Engineer: The target is an Ig-like domain of mouse immunoglobulin superfamily DCC subclass member 4.

Target sequence: PAISQAPEALSRTRASTARFVCRASGEPRPALHWLHDGIPLRPNGRVKVQGGGGSLVITQIGLQDAGYYQCVAENSAGTACAAAPLA

Starting minibinder sequence: MLRFELTVRGETFTYTDDDGRAIIRKPDGNFLLIMRLRGKSEAEARREARRYLRRFLAIRARYRQ

Folding the sequences together gives this model.
Amino acid sequence: PAISQAPEALSRTRASTARFVCRASGEPRPALHWLHDGIPLRPNGRVKVQGGGGSLVITQIGLQDAGYYQCVAENSAGTACAAAPLA
Amino acid sequence: MLRFELTVRGETFTYTDDDGRAIIRKPDGNFLLIMRLRGKSEAEARREARRYLRRFLAIRARYRQ
Repeated sequence: PAISQAPEALSRTRASTARFVCRASGEPRPALHWLHDGIPLRPNGRVKVQGGGGSLVITQIGLQDAGYYQCVAENSAGTACAAAPLA
Repeated sequence: MLRFELTVRGETFTYTDDDGRAIIRKPDGNFLLIMRLRGKSEAEARREARRYLRRFLAIRARYRQ
């Protein structure tokens, strides 16, 4: 698979909202999932994955939300990744 | 700045760090994992990289089923 639209670097103040977008292509159609600083993202009341997996929204940003957010595209043909920081 | 290779579940990966971040690359050289780095020795970096890779590969296996 390939990343056709990578997430963009963001800078946000405390308590604001960030949105990362990732799109991938490939055959078979790849599945998307997200990591934060190398750890699988756990959606919760502030952290939501939308758009079939390609949209990540983080509300009420705190210090623990800083770091690298990475989308991972997976299918039987392989793995493709892209990442962006939230400062 | 650290640079080393490590093998997990039969696959060899390359770890590099620079400017406050660590990057692990697949055998084909493509980017696989990135994380913030906090003043680590090579021994600590190897232990953490292996832990992160094991977790990632376990999740990858679930998506490939």

Analyst: All structures and binding outcomes here are computed predictions, and none comes from an experiment.

Engineer: What does the binder mutation Met35→Gln do to the strength of the complex?

Analyst: It is predicted to weaken it greatly. Met35, on the binder's fourth strand, rests against target Asp37, whereas with glutamine the binder finds no reliable placement. A polar amide may be a poor substitute for a greasy side chain here. The starting design remains the running best.

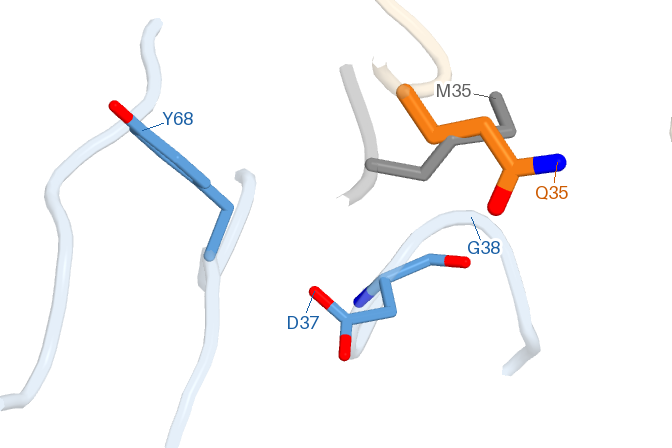
Met35→Gln near target Asp37, Gly38 and Tyr68, with the old side chain gray, the new one orange and target residues blue. Throughout, dashed lines are the polar contacts of just the one model drawn; the text counts only contacts that most of the models share.

Engineer: Could Arg9→Asp give the binder a tighter hold on the target?

Analyst: No, the predicted hold stays similar. Neither side chain at this loop position makes lasting contact with the target, which probably explains why reversing the charge matters so little. Arg9 stays.

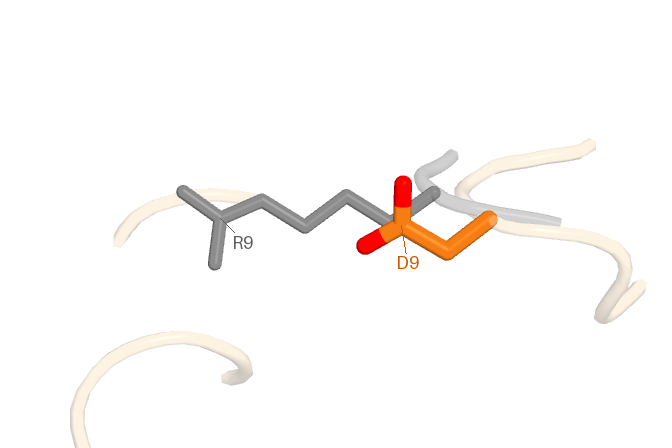
Arg9→Asp, with no target residue near enough to draw.

Engineer: Does Phe56→Leu disrupt the binder's association with the target?

Analyst: Yes, predicted association is severely disrupted. Phe56 reaches from the binder's helix to target Leu35 and Val72, and leucine leaves the docking uncertain. It is still hydrophobic, but may be too small to cover that patch. Phe56 is kept.

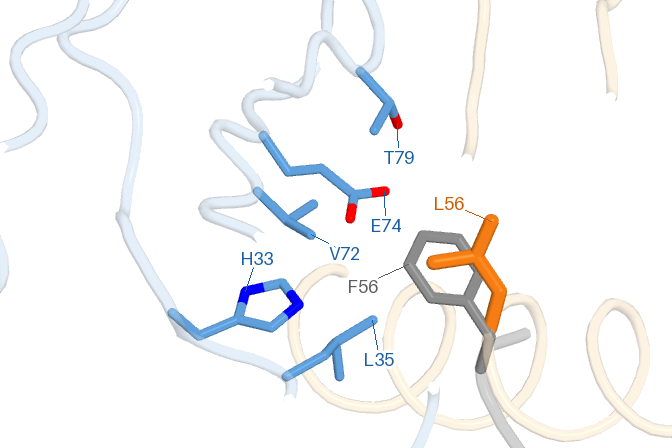
Phe56→Leu beside target His33, Leu35, Val72, Glu74 and Thr79.

Engineer: What happens to binding when the binder carries Leu32→Tyr?

Analyst: Predicted binding deteriorates. This strand position keeps its backbone hydrogen bond to target Gln70, and tyrosine adds contact with Cys81 and Ala83, including a hydrogen bond to the Ala83 backbone. However, binder Lys26 loses its bond to the target's Thr79 backbone, and binder Phe31 leaves Gln70 and Cys81. The ring seems to displace its neighbors, so Leu32 stays.

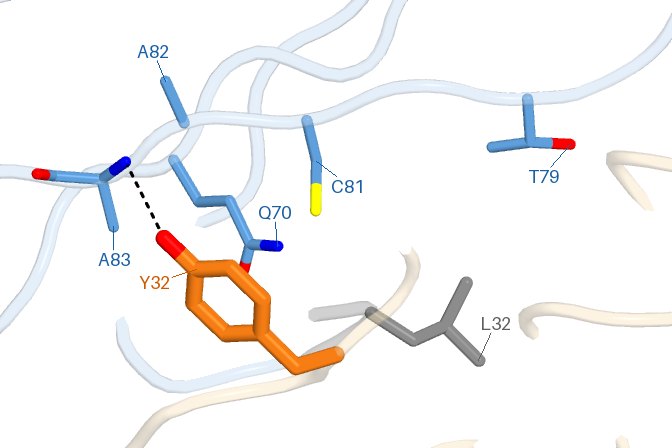
Leu32→Tyr with target Gln70, Thr79, Cys81, Ala82 and Ala83.

Engineer: How does Met35→Phe affect the strength of the complex?

Analyst: It strengthens the modelled complex and becomes the running best. Phenylalanine lies against target Asp37 as methionine did, while binder Arg36 loses a backbone hydrogen bond to that residue. The contacts don't explain the gain, though a rigid nonpolar ring may offer a firmer surface.

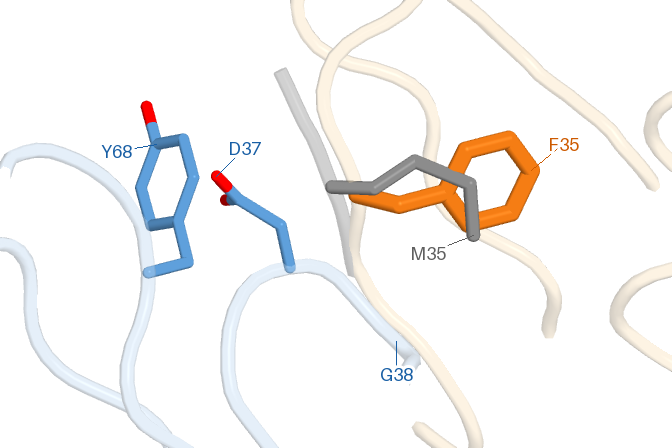
Met35→Phe near target Asp37, Gly38 and Tyr68.

Engineer: Could Phe31→Leu tighten the hold?

Analyst: Yes, a tighter hold is predicted. In its binder loop, Phe31 touches target Gln70, Cys81, Ala82 and Ala83, while leucine keeps only Cys81 and Ala82. A smaller side chain may fit this stretch of strand more comfortably, but the contacts alone don't show why. Leu31 joins Phe35 in the running best.

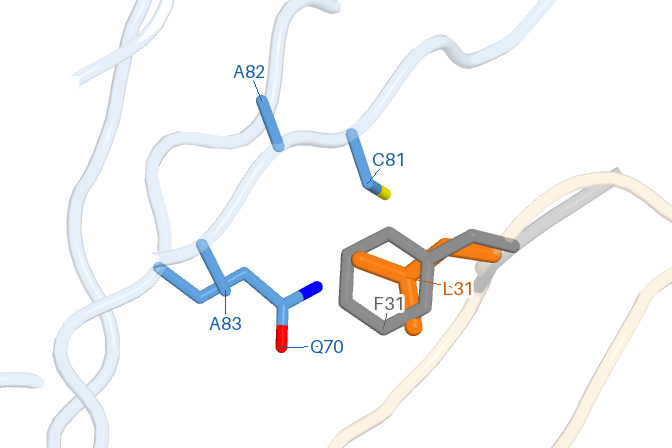
Phe31→Leu beside target Gln70, Cys81, Ala82 and Ala83.

Engineer: Does Arg36→Tyr/Tyr63→Ser/Arg64→Leu disrupt association?

Analyst: Yes, badly in the prediction, with no dependable docked arrangement. In the running best, Arg36 on the fourth strand forms a salt bridge with target Asp37, hydrogen bonds to the Ala66 backbone and touches Gly67 and Tyr68. On the helix, Tyr63 covers target Ala31, His33 and Glu74, and Arg64 meets Gly78 and bonds to Thr79. Removing these charges and the helix ring could hurt at either site, so no single mutation can be blamed. None is kept.

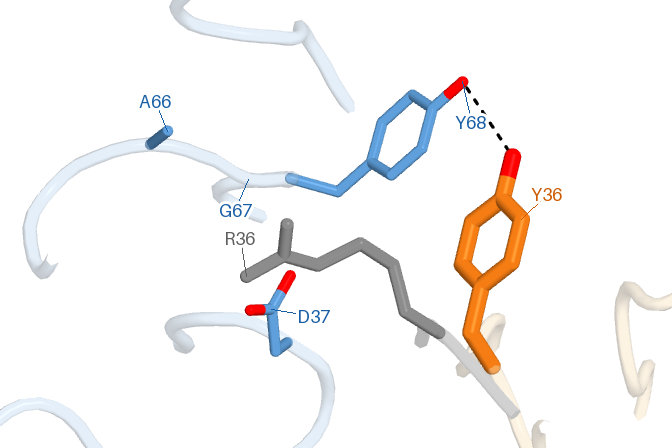
Arg36→Tyr with target Asp37, Ala66, Gly67 and Tyr68.

Engineer: What happens to binding with Phe35→Leu/Tyr52→Lys/Tyr63→Leu?

Analyst: Predicted binding deteriorates sharply, and the binder's position becomes uncertain. The design gives up the rings of Phe35 against target Asp37, helix residue Tyr52 against Gly38, and Tyr63 against Ala31, His33 and Glu74. Losing so much flat surface is a plausible cause, though the effects can't be separated. The running best stands.

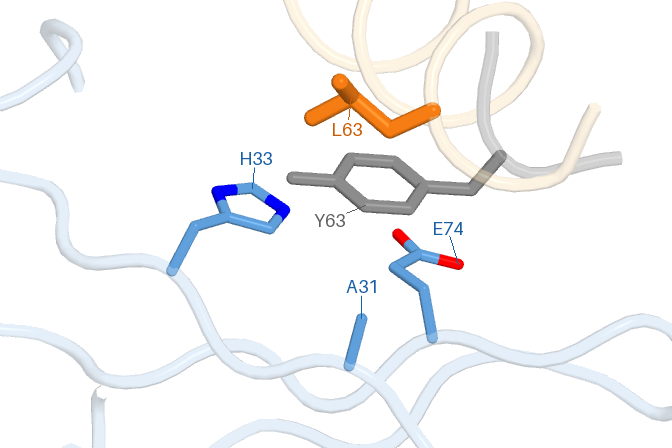
Tyr63→Leu, with the variant overlaid on the earlier design's pose, near target Ala31, His33 and Glu74.

Engineer: What does Arg55→Ala do to the strength of the complex?

Analyst: It is expected to weaken it. Arg55, on the helix, only grazes target Gly38, Ile39 and Pro40, and alanine makes no steady contact, although binder Tyr52 now reaches Ile39. The long side chain may help cover this loop or attract the acidic residue nearby. Arg55 stays.

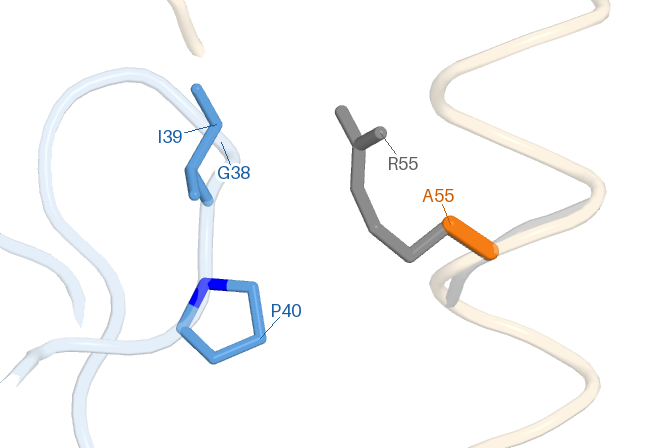
Arg55→Ala beside target Gly38, Ile39 and Pro40.

Engineer: Could Arg21→Ile/Phe35→His/Arg55→Lys give a tighter hold?

Analyst: No, the predicted hold is far looser, without a trustworthy placement. Previously Arg21, on the binder's third strand, leans on target Tyr68, Phe35 meets Asp37, and Arg55 brushes the Gly38 to Pro40 loop. Histidine makes position 35 more polar, recalling the glutamine design, but either arginine replacement could also contribute. All are discarded.

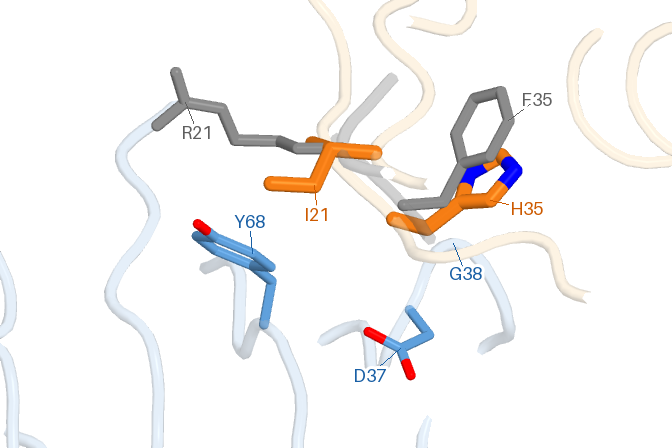
Phe35→His and Arg21→Ile near target Asp37, Gly38 and Tyr68.

Engineer: Is association disrupted by Phe35→Tyr/Phe56→Asn/Arg64→Asn?

Analyst: Yes, predicted association suffers heavily. Tyr35 still meets target Asp37, but Asn56 just skims Leu35, where phenylalanine covered Leu35, Val72 and Thr79. Asn64 loses the hydrogen bond to Thr79 and only brushes Asn75 and Gly78. Binder Ile34 also loses its backbone bond with target Gly38, among other shifts. I suspect the small polar residue facing a hydrophobic patch, but it isn't tested alone. The running best is unchanged.

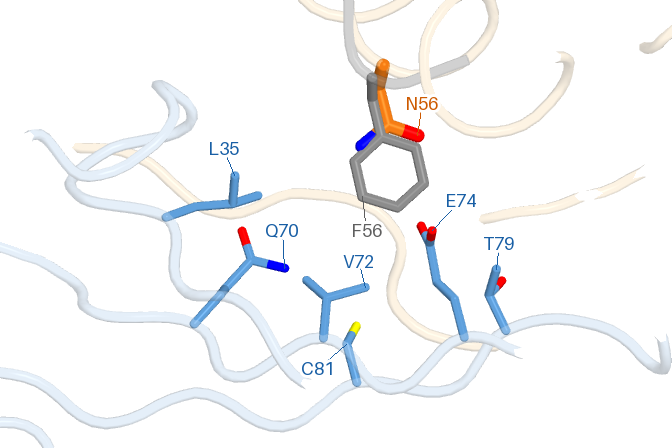
Phe56→Asn among target Leu35, Gln70, Val72, Glu74, Thr79 and Cys81.

Engineer: How does binding respond to Tyr52→Pro?

Analyst: It deteriorates in the prediction. Tyrosine sits against target Gly38, which proline hardly reaches. Binder Ile34 loses its backbone bond with Gly38, and Arg55 replaces Ile59 against target Pro40. Proline lacks the backbone hydrogen a helix needs, so it may distort the helix as well as removing the ring. Tyr52 stays.

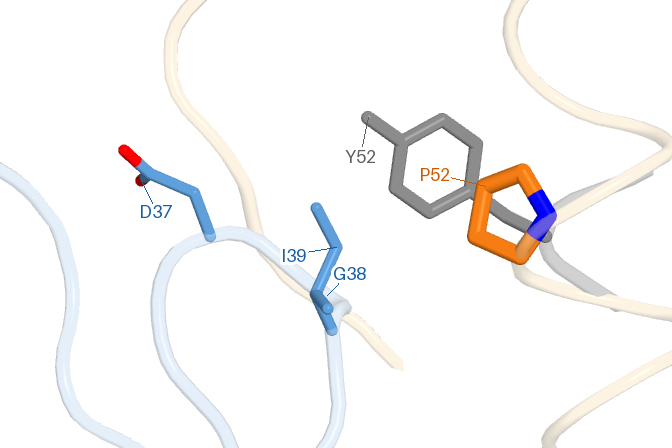
Tyr52→Pro beside target Asp37, Gly38 and Ile39.

Engineer: What does Glu48→Leu/Ile59→Trp/Tyr63→Ile do to the strength of the complex?

Analyst: It is predicted to strengthen it, giving a new running best. All are helix positions, and residue 48 has no steady target contact before or after. Ile59 touched only target Pro40, whereas tryptophan spans His33, Leu35, Pro40 and Val72. Ile63 keeps His33 and Glu74 but lets go of Ala31, and binder Arg60 gains a hydrogen bond to target Thr79. The broad indole looks well suited to this largely nonpolar patch, perhaps with Ile63 making room, but the credit belongs to the set.

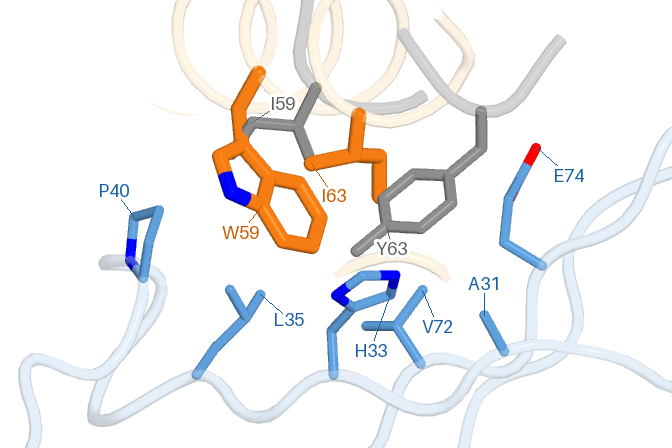
Ile59→Trp and Tyr63→Ile with target Ala31, His33, Leu35, Pro40, Val72 and Glu74.

Engineer: With Trp59 in place, could Phe56→Leu give a tighter hold?

Analyst: No, the modelled hold is looser, though the drop is milder than before. Leucine touches target Val72 instead of Leu35. Binder Leu31 comes away from target Cys81 and Ala82, and Ile34 loses its backbone bond with Gly38, despite some new contacts along that target loop. Trp59 may partly compensate, but Phe56 is still preferred and stays.

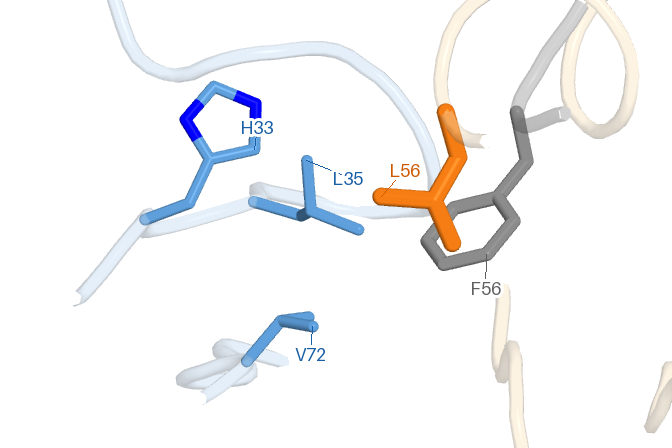
Phe56→Leu near target His33, Leu35 and Val72.

Engineer: Does Arg36→Asn disrupt association?

Analyst: Yes, predicted association is reduced. Asparagine hydrogen bonds to target Asp37, but gives up the salt bridge, the bond to the Ala66 backbone and the contact with Gly67 and Tyr68. This site appears to reward both arginine's charge and its reach, so Arg36 is retained.

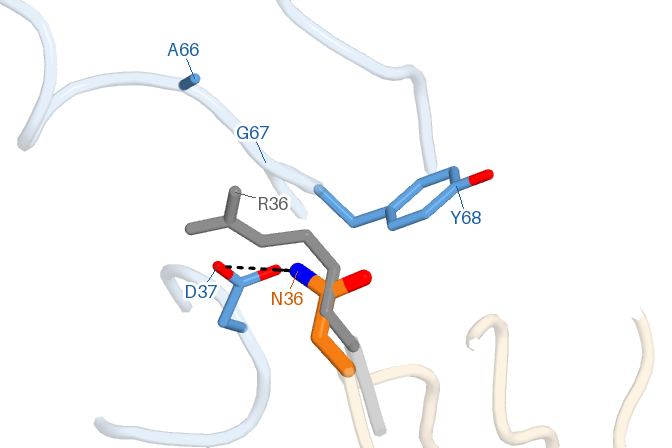
Arg36→Asn with target Asp37, Ala66, Gly67 and Tyr68.

Engineer: What happens to binding when the binder carries Leu31→Pro/Tyr52→Asp/Phe56→Val?

Analyst: Predicted binding falls steeply, and no convincing complex emerges. The mutations replace Leu31 against target Cys81 and Ala82, Tyr52 against Gly38, and Phe56 against Leu35. Proline constrains the loop, aspartate brings negative charge toward target Asp37, and valine is smaller even than leucine. Any of these could contribute, and none is carried forward.

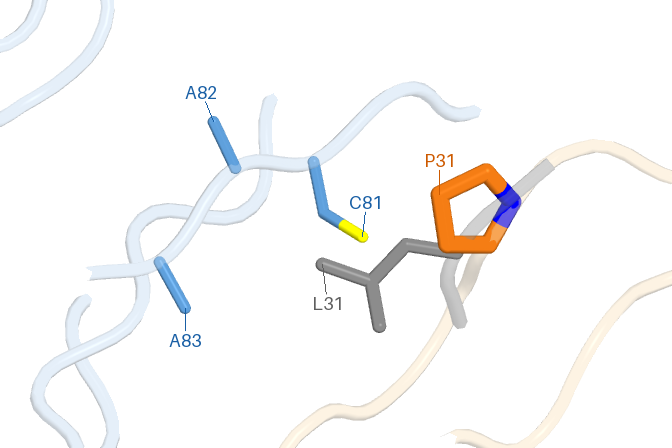
Leu31→Pro beside target Cys81, Ala82 and Ala83.

Engineer: What does Arg64→Gln do to the strength of the complex?

Analyst: Nothing notable in the prediction. In the running best, Arg64 near the helix end forms a salt bridge with target Glu74. Glutamine stays against Glu74 and hydrogen bonds to it, so a neutral polar partner seems sufficient. With no clear gain, Arg64 stays.

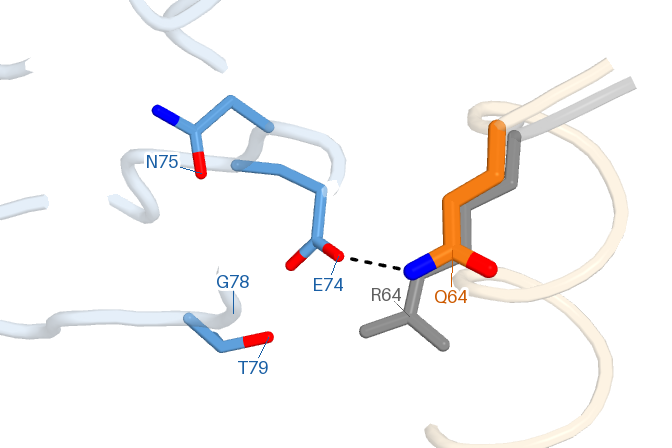
Arg64→Gln near target Glu74, Asn75, Gly78 and Thr79.

Engineer: Which design is best overall?

Analyst: The one carrying Phe31→Leu/Met35→Phe/Glu48→Leu/Ile59→Trp/Tyr63→Ile. Its predicted binding is far better than the starting design's, and its interface is modelled with confidence.

Final sequence: MLRFELTVRGETFTYTDDDGRAIIRKPDGNLLLIFRLRGKSEAEARRLARRYLRRFLAWRARIRQ

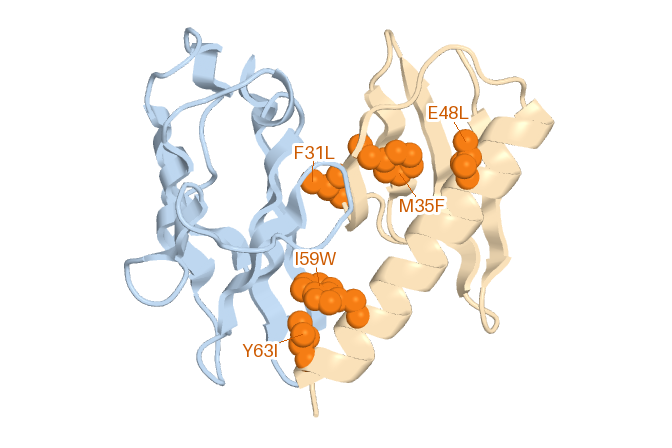
The whole final complex, with the target pale blue, the binder pale orange and side chains that differ from the start as orange spheres.

Engineer: So what does this target want from a binder?

Analyst: The predictions favor a strand and a helix gripping together. On the strand, binder Leu32 and Ile34 make backbone hydrogen bonds to target Gln70, and Ile34 also bonds to Gly38. Position 35 does best with a nonpolar ring against target Asp37, and position 36 with a long, positive arginine reaching Asp37, the Ala66 backbone and Tyr68. In the preceding loop, leucine at 31 suits target Cys81 and Ala82 better than phenylalanine does.

On the helix, they favor Tyr52 against target Gly38, Arg55 beside that loop, and large aromatics over the patch around target Leu35 and Val72. That means Phe56, together with Trp59, which is supported only as part of a set with Leu48 and Ile63. Position 64 accepts arginine or glutamine opposite target Glu74, and position 9 tolerates a charge reversal.

The predictions argue against glutamine at 35, shorter side chains at 36, 55 or 56, proline at 52 in the helix, and tyrosine at 32, where new contacts come at the expense of neighboring ones.